The starting design was an antibody Fv, with a heavy chain (HC) and a light chain (LC), set against a helix and the neighbouring strands of a glutaredoxin from Georgenia.

Target: MTTRITIVTTPVCHFQEEVRQTLDALARDYPLEVREVALDSREGHALVNAHRPAMMPLVLVDDVYLSEGPLARRSLEGLLLARHEAVPAGR

Starting design: VH: EVQLVESGGGLVQPGRSLTLSCGASGFTFSKYDMHWVRQAPGKGLEWVSGIESDGEDTGYADSVKGRFIISRDNAKNSLYLHMRSLTAEDTALYYCAKDKTGHIYAGLKLDYWGQGTLVTVSS VL: QSVLTQPPSVSAAPGQKVAISCSGSTSNIGWMLVSWYQQFPGTAPKLLLYDNNKRPSGIPDRFSGSKSGTSATLGITGLQTGDEAVYFCSTWDVTLDIGLFGGGTKLTVL

Co-folded model of the target and the binder:
């Protein structure tokens, strides 16, 4: 609803499961929409052609490039906090 | 009454190592992220490294990755920067700085700074 | 090294106003909160503004901040000769996973 995450994935990638786990954990605490796009789809090809990542997975936030390969949780959580003037933690 | 006091700077030859220390007082050290920021003579500020309040997570500027290690000892209220493979480009005044936050970066909010310790790398 | 671009210098007369720009990208100024620092010669930097526009205790309200898109602006009104300093913007870059400072802007009060 608030932040859209797109992850472009391949069948074989060492970082992919760790990235999925990070996104799943953040989705519990923040309003995220996470969608997974296979590289071998029309959309996946278009995204890879547009962003030209050297590593997978490719991660976008609101259709803007965030990362490729490993994902730094601290930086992504910082982004989510900065979008939220008051964090609704401890409700 | 917050105080940050850096030490350990000096003149070193290229390729050598040096460890900087920062003693903290006047606040609960273990609650806040800490950073090293450097300023070459006559130049601007460059973020060097940061460490989370509990020491579990660290970050480095590209120019120092693989050569510098940040650490903290919360029992001693101390922050450290171990610098290896020093070059002339590392010559700078090194500041210890306290972040207003202690968990997740949402921006750099460095509310207290030390006076700095000078590192000169010259043959 | 600086991803954040500031003009190298600005000047204005006492009592006038000035704006200092800081230009970045989506992964830093666009997404993250901006801080500003004031540095007098021979001293450590001092936090002037944080969270785009918030003033720490002791900073007068003639210092203000704003952000639009990937640019941030420090505004100073009622300029005083004591405002002569170098001003730095700063923020986090989520994609690079590093802290950033702008190159600094020297303010001269003529």
């Amino acid at each position: 609803m608030t932040t859209r995450i797109t992850i472009v994935t391949t069948p074989v990638c060492h970082f992919q499961e760790e990235v999925r786990q990070t996104l799943d954990a953040l989705a519990r605490d923040y309003p995220l929409e996470v969608r997974e796009v296979a590289l071998d789809s029309r959309e996946g090809h278009a995204l890879v052609n547009a962003h030209r990542p050297a590593m997978m997975p490719l991660v976008l936030v609101d259709d803007v490039y965030l990362s490729e390969g490993p994902l730094a949780r601290r930086s992504l959580e910082g982004l989510l906090l900065a979008r939220h003037e008051a964090v609704p933690a401890g409700r | 009454e917050v105080q940050l006091v850096e030490s350990g700077g000096g003149l070193v030859q290229p390729g050598r190592s040096l460890t900087l220390s920062c003693g903290a007082s006047g606040f609960t050290f273990s609650k806040y992220d800490m950073h090293w920021v450097r300023q070459a003579p006559g130049k601007g500020l460059e973020w060097v490294s940061g460490i989370e309040s509990d020491g579990e997570d660290t970050g480095y500027a590209d120019s120092v990755k693989g050569r510098f290690i940040i650490s903290r000892d919360n029992a001693k209220n101390s922050l450290y920067l171990h610098m290896r493979s020093l070059t002339a480009e590392d010559t700078a005044l090194y500041y210890c700085a306290k972040d207003k936050t202690g968990h997740i970066y949402a921006g750099l909010k460095l509310d207290y700074w030390g006076q700095g310790t000078l590192v000169t790398v010259s043959s | 090294q600086s991803v954040l671009t500031q003009p190298p210098s600005v000047s204005a007369a006492p009592g006038q106003k000035v704006a200092i720009s800081c230009s970045g990208s989506t992964s830093n100024i666009g997404w993250m909160l901006v801080s500003w620092y004031q540095q007098f010669p021979g001293t450590a930097p001092k936090l002037l503004l944080y969270d785009n526009n918030k003033r720490p205790s002791g900073i007068p309200d003639r210092f203000s901040g704003s952000k639009s898109g990937t640019s941030a602006t420090l505004g100073i009104t009622g300029l005083q000769t004591g405002d002569e300093a170098v001003y730095f913007c700063s923020t986090w870059d989520v994609t690079l996973d590093i802290g950033l400072f702008g190159g600094g802007t020297k303010l001269t009060v003529l």

Numbering runs sequentially along each chain rather than by an antibody scheme, and residues without HC or LC belong to the target. The LC lay across a largely hydrophobic patch of Val61, Val64, Tyr65, Leu66 and Leu79, and hydrogen-bonded to Ser75. The HC met the helix at Arg74, Glu77 and Leu81. All structures and outcomes here came from computational prediction, not from an assay. Each design was compared with the best one so far, called the parent.

The first design was LC Trp92→Gln + LC Thr95→Val, both in CDR-L3. The tryptophan had hydrogen-bonded to Ser75, while the threonine lay against Tyr65 and bonded to the backbone of Leu66. Predicted affinity decreased, and the mutations were dropped. No reliable pose emerged. Valine resembles threonine in shape but lacks its hydroxyl, so a lost hydrogen bond may have contributed, though either mutation could have been responsible.

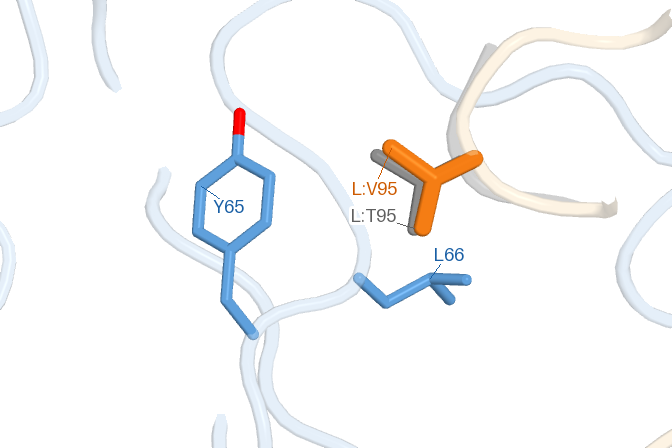
LC Thr95→Val beside Tyr65 and Leu66, with the old side chain in gray, the new one in orange and target residues in blue. Each close-up shows one of several predicted models, with close polar atoms joined by dashes; the text follows the consensus of the predictions, so the two can differ.

HC Ile104→His changed a CDR-H3 residue that rested on Glu77 and Leu81. This design was a better predicted binder and became the parent. Histidine kept both contacts, although LC Thr95 eased away from Tyr65. A ring that can both pack and hydrogen-bond plausibly suited this half-charged, half-greasy spot better than a pure hydrocarbon.

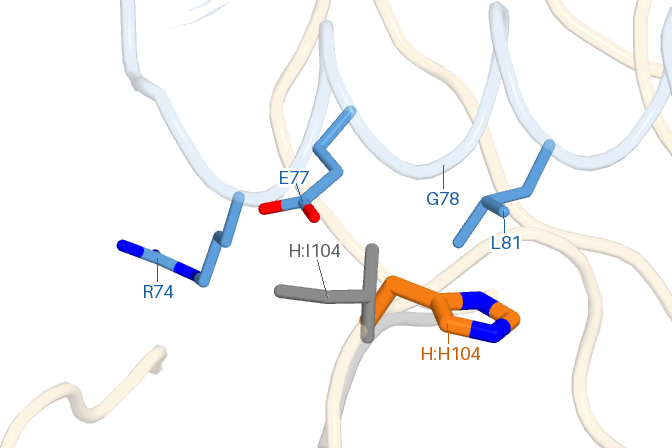
HC Ile104→His with Arg74, Glu77, Gly78 and Leu81.

Next came LC Val94→Phe + LC Asp97→Phe. The valine had nestled among Leu66, Ser75 and Leu79, and the aspartate had a salt bridge to Arg74 and a hydrogen bond to Ser75. The pair was predicted to impair binding severely, so the parent stayed. The model could not place this variant with confidence. Two large rings may have crowded CDR-L3, and phenylalanine could supply neither polar bond.

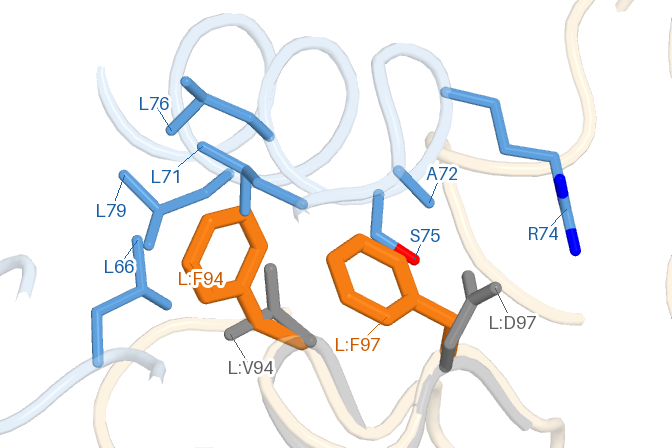
LC Val94→Phe + LC Asp97→Phe laid onto the parent's pose, near Leu66, Arg74, Ser75 and Leu79.

HC Tyr105→Arg + LC Asp97→Thr replaced two neighbours of Arg74: the tyrosine that leaned on it and the aspartate that paired with it and bonded to Ser75. Predicted affinity was essentially unchanged, and the parent was retained. The new arginine still packed on Arg74 despite their like charges, and the threonine only grazed Ser75. HC Glu52 picked up a salt bridge to Arg74, which may have offset the losses.

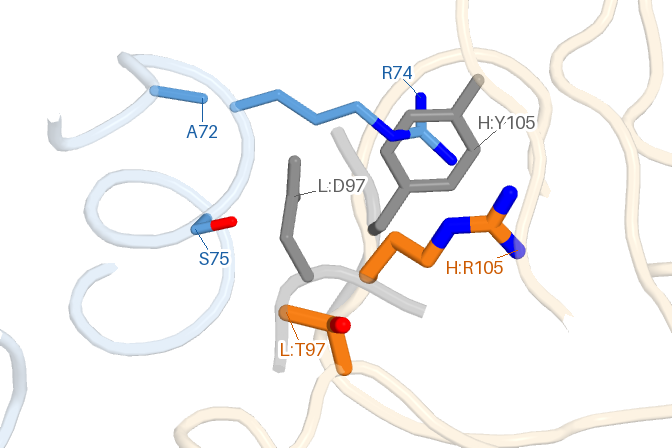
HC Tyr105→Arg + LC Asp97→Thr with Ala72, Arg74 and Ser75.

HC His103→Arg + HC Gly107→Arg altered two CDR-H3 positions, of which the histidine had brushed Glu77 and the glycine had made no lasting contact. Together they were expected to help, and both were carried forward. HC Arg107 lay against Leu81, whereas HC Arg103 only skimmed Arg91. Elsewhere, HC Tyr105 gained a hydrogen bond to Arg74 and LC Asp97 reached Ala72. Arginine's long stem can cover a leucine while its tip stays near the helix's acidic residues, an appealing explanation, but neither mutation was tested alone.

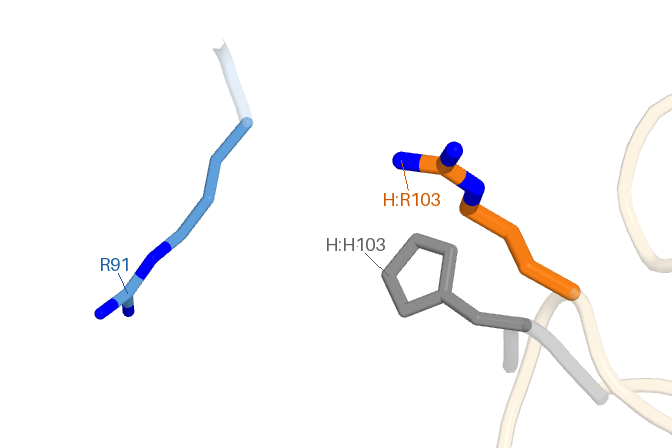
HC His103→Arg near Arg91.

In HC Glu52→Asp + HC Ala106→Val, the CDR-H2 glutamate had no steady partner on the target, and the CDR-H3 alanine lightly touched Arg74 and Ser75. Predicted affinity increased, making this the new parent. The valine now packed on Arg74, while HC Asp57 stopped doing so and HC Asp52 had no regular contact. The extra methyl groups may have filled space beside the arginine, although the shorter acid could also have mattered.

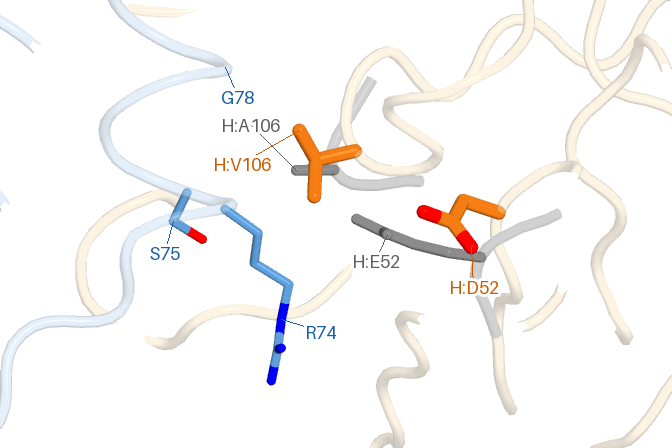
HC Glu52→Asp + HC Ala106→Val with Arg74, Ser75 and Gly78.

LC Leu33→Tyr enlarged a CDR-L1 side chain that sat on Ala82. The result was a much poorer predicted binder, and leucine was kept. Tyrosine still reached Ala82, but the pose shifted: HC Asp57 and HC Thr58 lost their bonds to Arg74, and HC His104 left Glu77. The ring probably did not fit the original arrangement, so a local change cost contacts on the other chain.

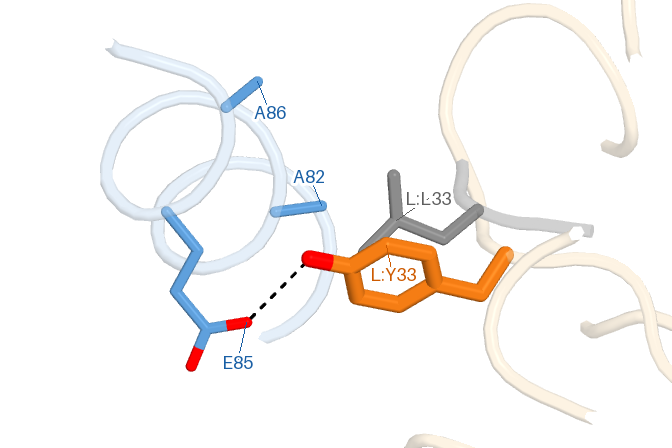
LC Leu33→Tyr beside Ala82, Glu85 and Ala86.

LC Thr95→Met changed, on its own, the residue that touched Tyr65 and hydrogen-bonded to the Leu66 backbone. It was expected to hurt badly and was discarded. Methionine preserved the Tyr65 contact but not the hydrogen bond. Like the valine tried earlier, it has no hydroxyl, which suggests that this strand needed a small polar partner as well as packing.

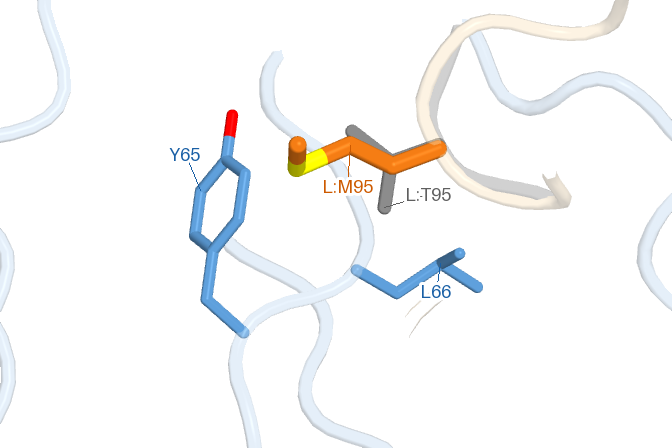
LC Thr95→Met with Tyr65 and Leu66.

HC Val106→Asn + LC Met32→Phe exchanged the valine against Arg74 and the CDR-L1 methionine lying over Gly78 and Leu79. Predicted affinity fell sharply, leaving the parent in place. With no dependable pose, the cause remained uncertain. A rigid ring may have fitted the helix less well than flexible methionine, or asparagine may have been a poor substitute for valine's nonpolar surface.

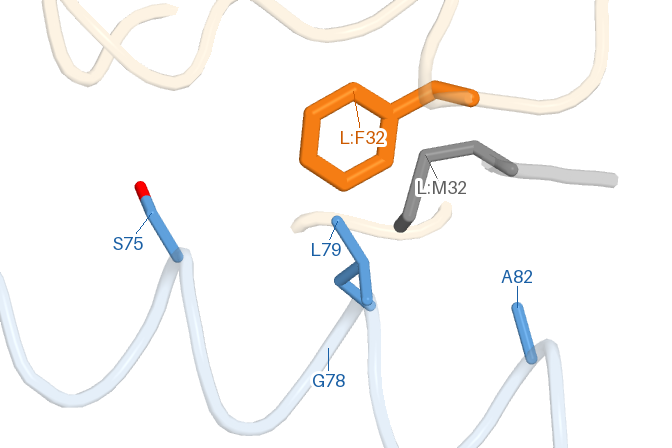
LC Met32→Phe with Ser75, Gly78, Leu79 and Ala82.

HC Asp57→Trp + LC Asp97→Gln replaced two acids that formed salt bridges with Arg74; the LC one also touched Ala72 and bonded to Ser75. This design was predicted to impair binding greatly and was set aside. Tryptophan packed on Arg74 and glutamine on Ser75, but the polar bonds were gone, and HC His104 lost Glu77 and Leu81. LC Asp97 had been replaced once without net cost, when another acid stepped in, so the likely problem was removing both charge partners with no substitute.

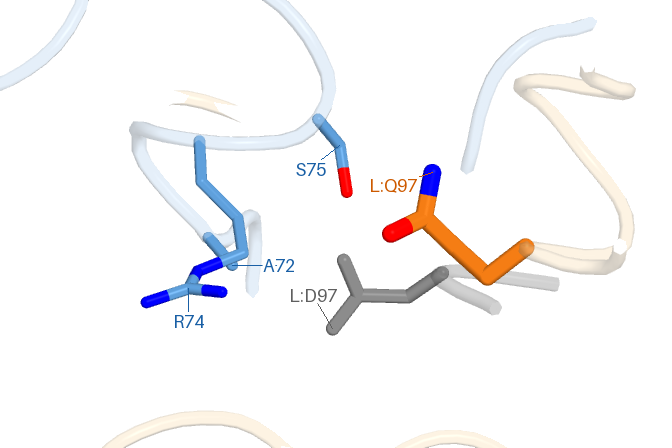
LC Asp97→Gln with Ala72, Arg74 and Ser75.

HC Glu56→Asp + LC Ile98→Thr involved positions in CDR-H2 and CDR-L3 that had no consistent contact with the target. The pair was predicted to improve binding and passed into the parent. Neither new residue engaged the target, and the backbone of HC Thr58 lost its hydrogen bond to Arg74. The contacts did not explain the gain; an indirect effect on loop shape was possible.

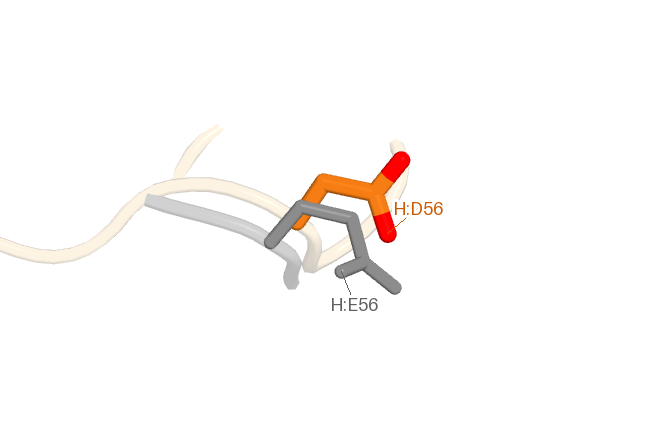
HC Glu56→Asp, with no target residue close enough to be drawn.

The design HC Asp57→Tyr + LC Trp31→Met took an aspartate that packed and paired with Arg74, and a CDR-L1 tryptophan that spanned Val61, Val64, Leu66 and Leu79. It was a far poorer predicted binder, and the parent stood. Tyrosine touched Arg74 without a salt bridge, and methionine reached only Val64 and Leu79. Lost charge pairing and thinner cover of the hydrophobic patch could each have contributed.

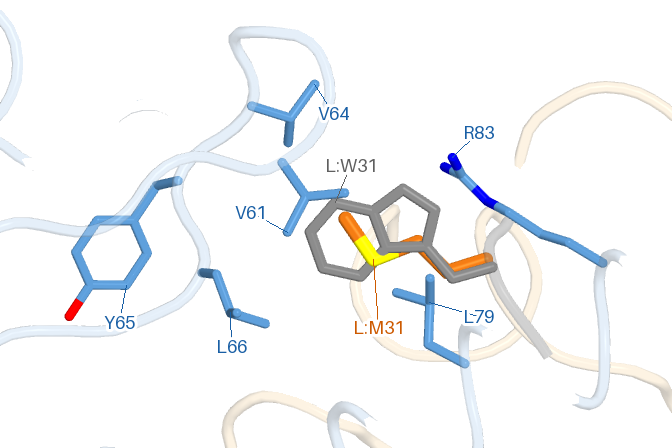
LC Trp31→Met over Val61, Val64, Leu66 and Leu79.

HC Tyr105→Lys + LC Leu33→Asp put charges where the tyrosine had packed on Arg74 and the leucine on Ala82. Predicted affinity decreased steeply, and neither was kept. The lysine lay on Leu81 instead, and the aspartate scarcely met Ala82. HC His104 left Glu77, and the parent's salt bridges from HC Arg107 and HC Lys109 to Glu85 disappeared. Since arginine had been tolerated at HC position 105 in another pairing, an acid placed near Ala82 and Glu85 was a reasonable suspect, though not a proven one.

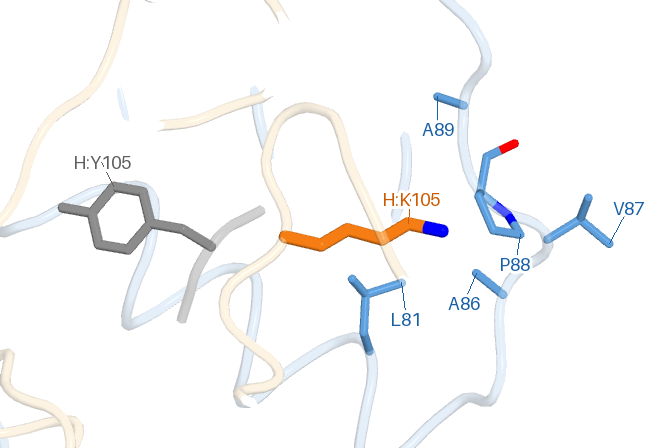
HC Tyr105→Lys, with the parent laid onto the new pose, near Leu81, Ala86, Val87 and Pro88.

LC Asn53→Gln + LC Asp93→Glu lengthened two side chains by one carbon each. The CDR-L2 asparagine had stood clear of the target, and the CDR-L3 aspartate had just brushed Ser75. The mutations were expected to hurt and were not adopted. Neither new residue held a contact, while LC Val94 and LC Thr95 lost their hold on Leu66 and LC Asp97 left Ala72. The aspartate may have helped to shape CDR-L3 for its neighbours.

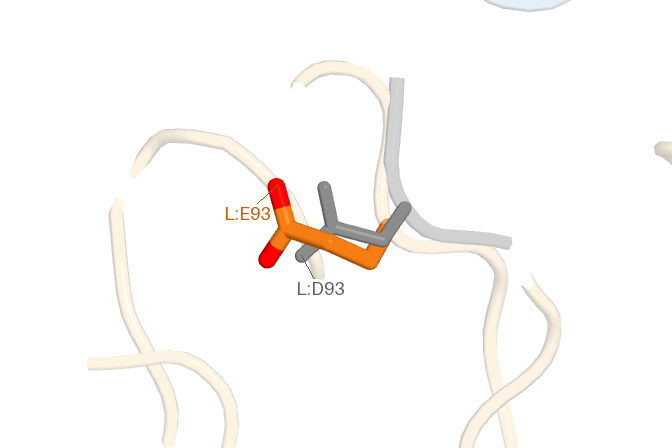
LC Asp93→Glu, with no target residue near enough to be shown.

HC Arg107→Ala + LC Trp31→Gly trimmed the arginine that covered Leu81 and paired with Glu85, and the tryptophan over Val61, Val64, Leu66 and Leu79. Predicted affinity dropped heavily, and the parent was kept. No trustworthy pose was found. Removing large side chains from both the helix and the hydrophobic patch probably left too little to hold the complex, but their shares could not be separated.

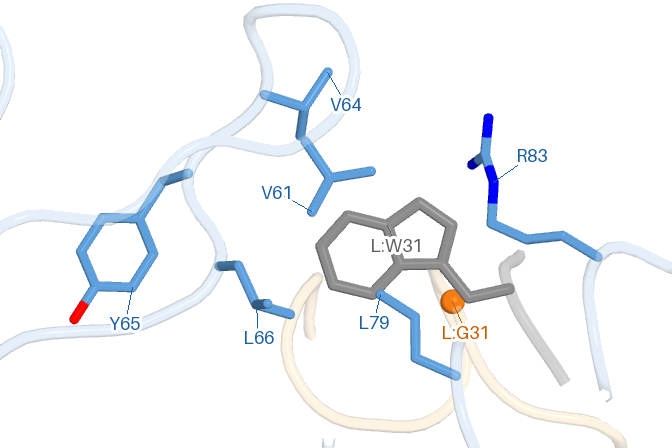
LC Trp31→Gly with Val61, Val64, Leu66 and Leu79.

The best design overall was therefore the parent formed by adding HC Glu56→Asp + LC Ile98→Thr. It also carried HC Glu52→Asp + HC His103→Arg + HC Ile104→His + HC Ala106→Val + HC Gly107→Arg. It was a far better predicted binder than the start, with a confidently modelled interface.

Final design: VH: EVQLVESGGGLVQPGRSLTLSCGASGFTFSKYDMHWVRQAPGKGLEWVSGIDSDGDDTGYADSVKGRFIISRDNAKNSLYLHMRSLTAEDTALYYCAKDKTGRHYVRLKLDYWGQGTLVTVSS VL: QSVLTQPPSVSAAPGQKVAISCSGSTSNIGWMLVSWYQQFPGTAPKLLLYDNNKRPSGIPDRFSGSKSGTSATLGITGLQTGDEAVYFCSTWDVTLDTGLFGGGTKLTVL

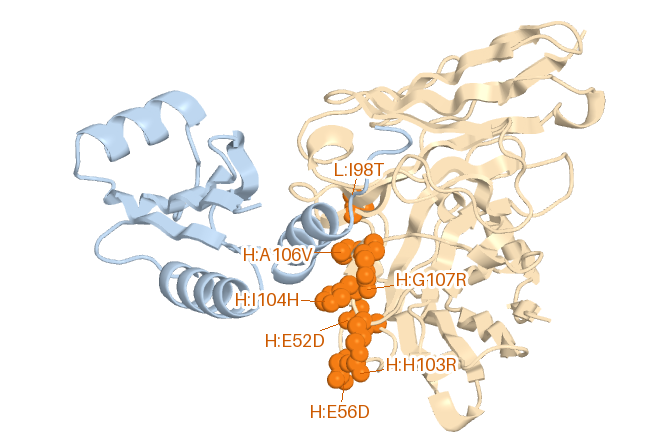
The whole final complex, with the target in pale blue, the binder in pale orange and side chains that differ from the start as orange spheres.

On this target, the predictions favored surrounding Arg74 with both charge and packing: salt bridges from HC Asp52 and HC Asp57, a hydrogen bond from HC His104, and contact from HC Tyr105 and HC Val106. Further along the helix, they favored that histidine on Glu77 and Leu81, and basic HC Arg107 and HC Lys109 facing Glu85. The hydrophobic surface suited the original LC residues: broad LC Trp31, flexible LC Met32, compact LC Val94, and LC Leu33 on Ala82. Polar partners completed the site, with LC Thr95 bonding to the Leu66 backbone and LC Trp92 and LC Asp97 to Ser75.

The predictions argued most directly against a bulky ring at LC position 33 and against giving up the small hydroxyl side chain at LC position 95. Paired mutations also cautioned against shrinking LC Trp31, crowding the other LC contacts with phenylalanine, lengthening LC Asp93, placing an acid beside Ala82, or taking acidic partners from Arg74 without replacing them.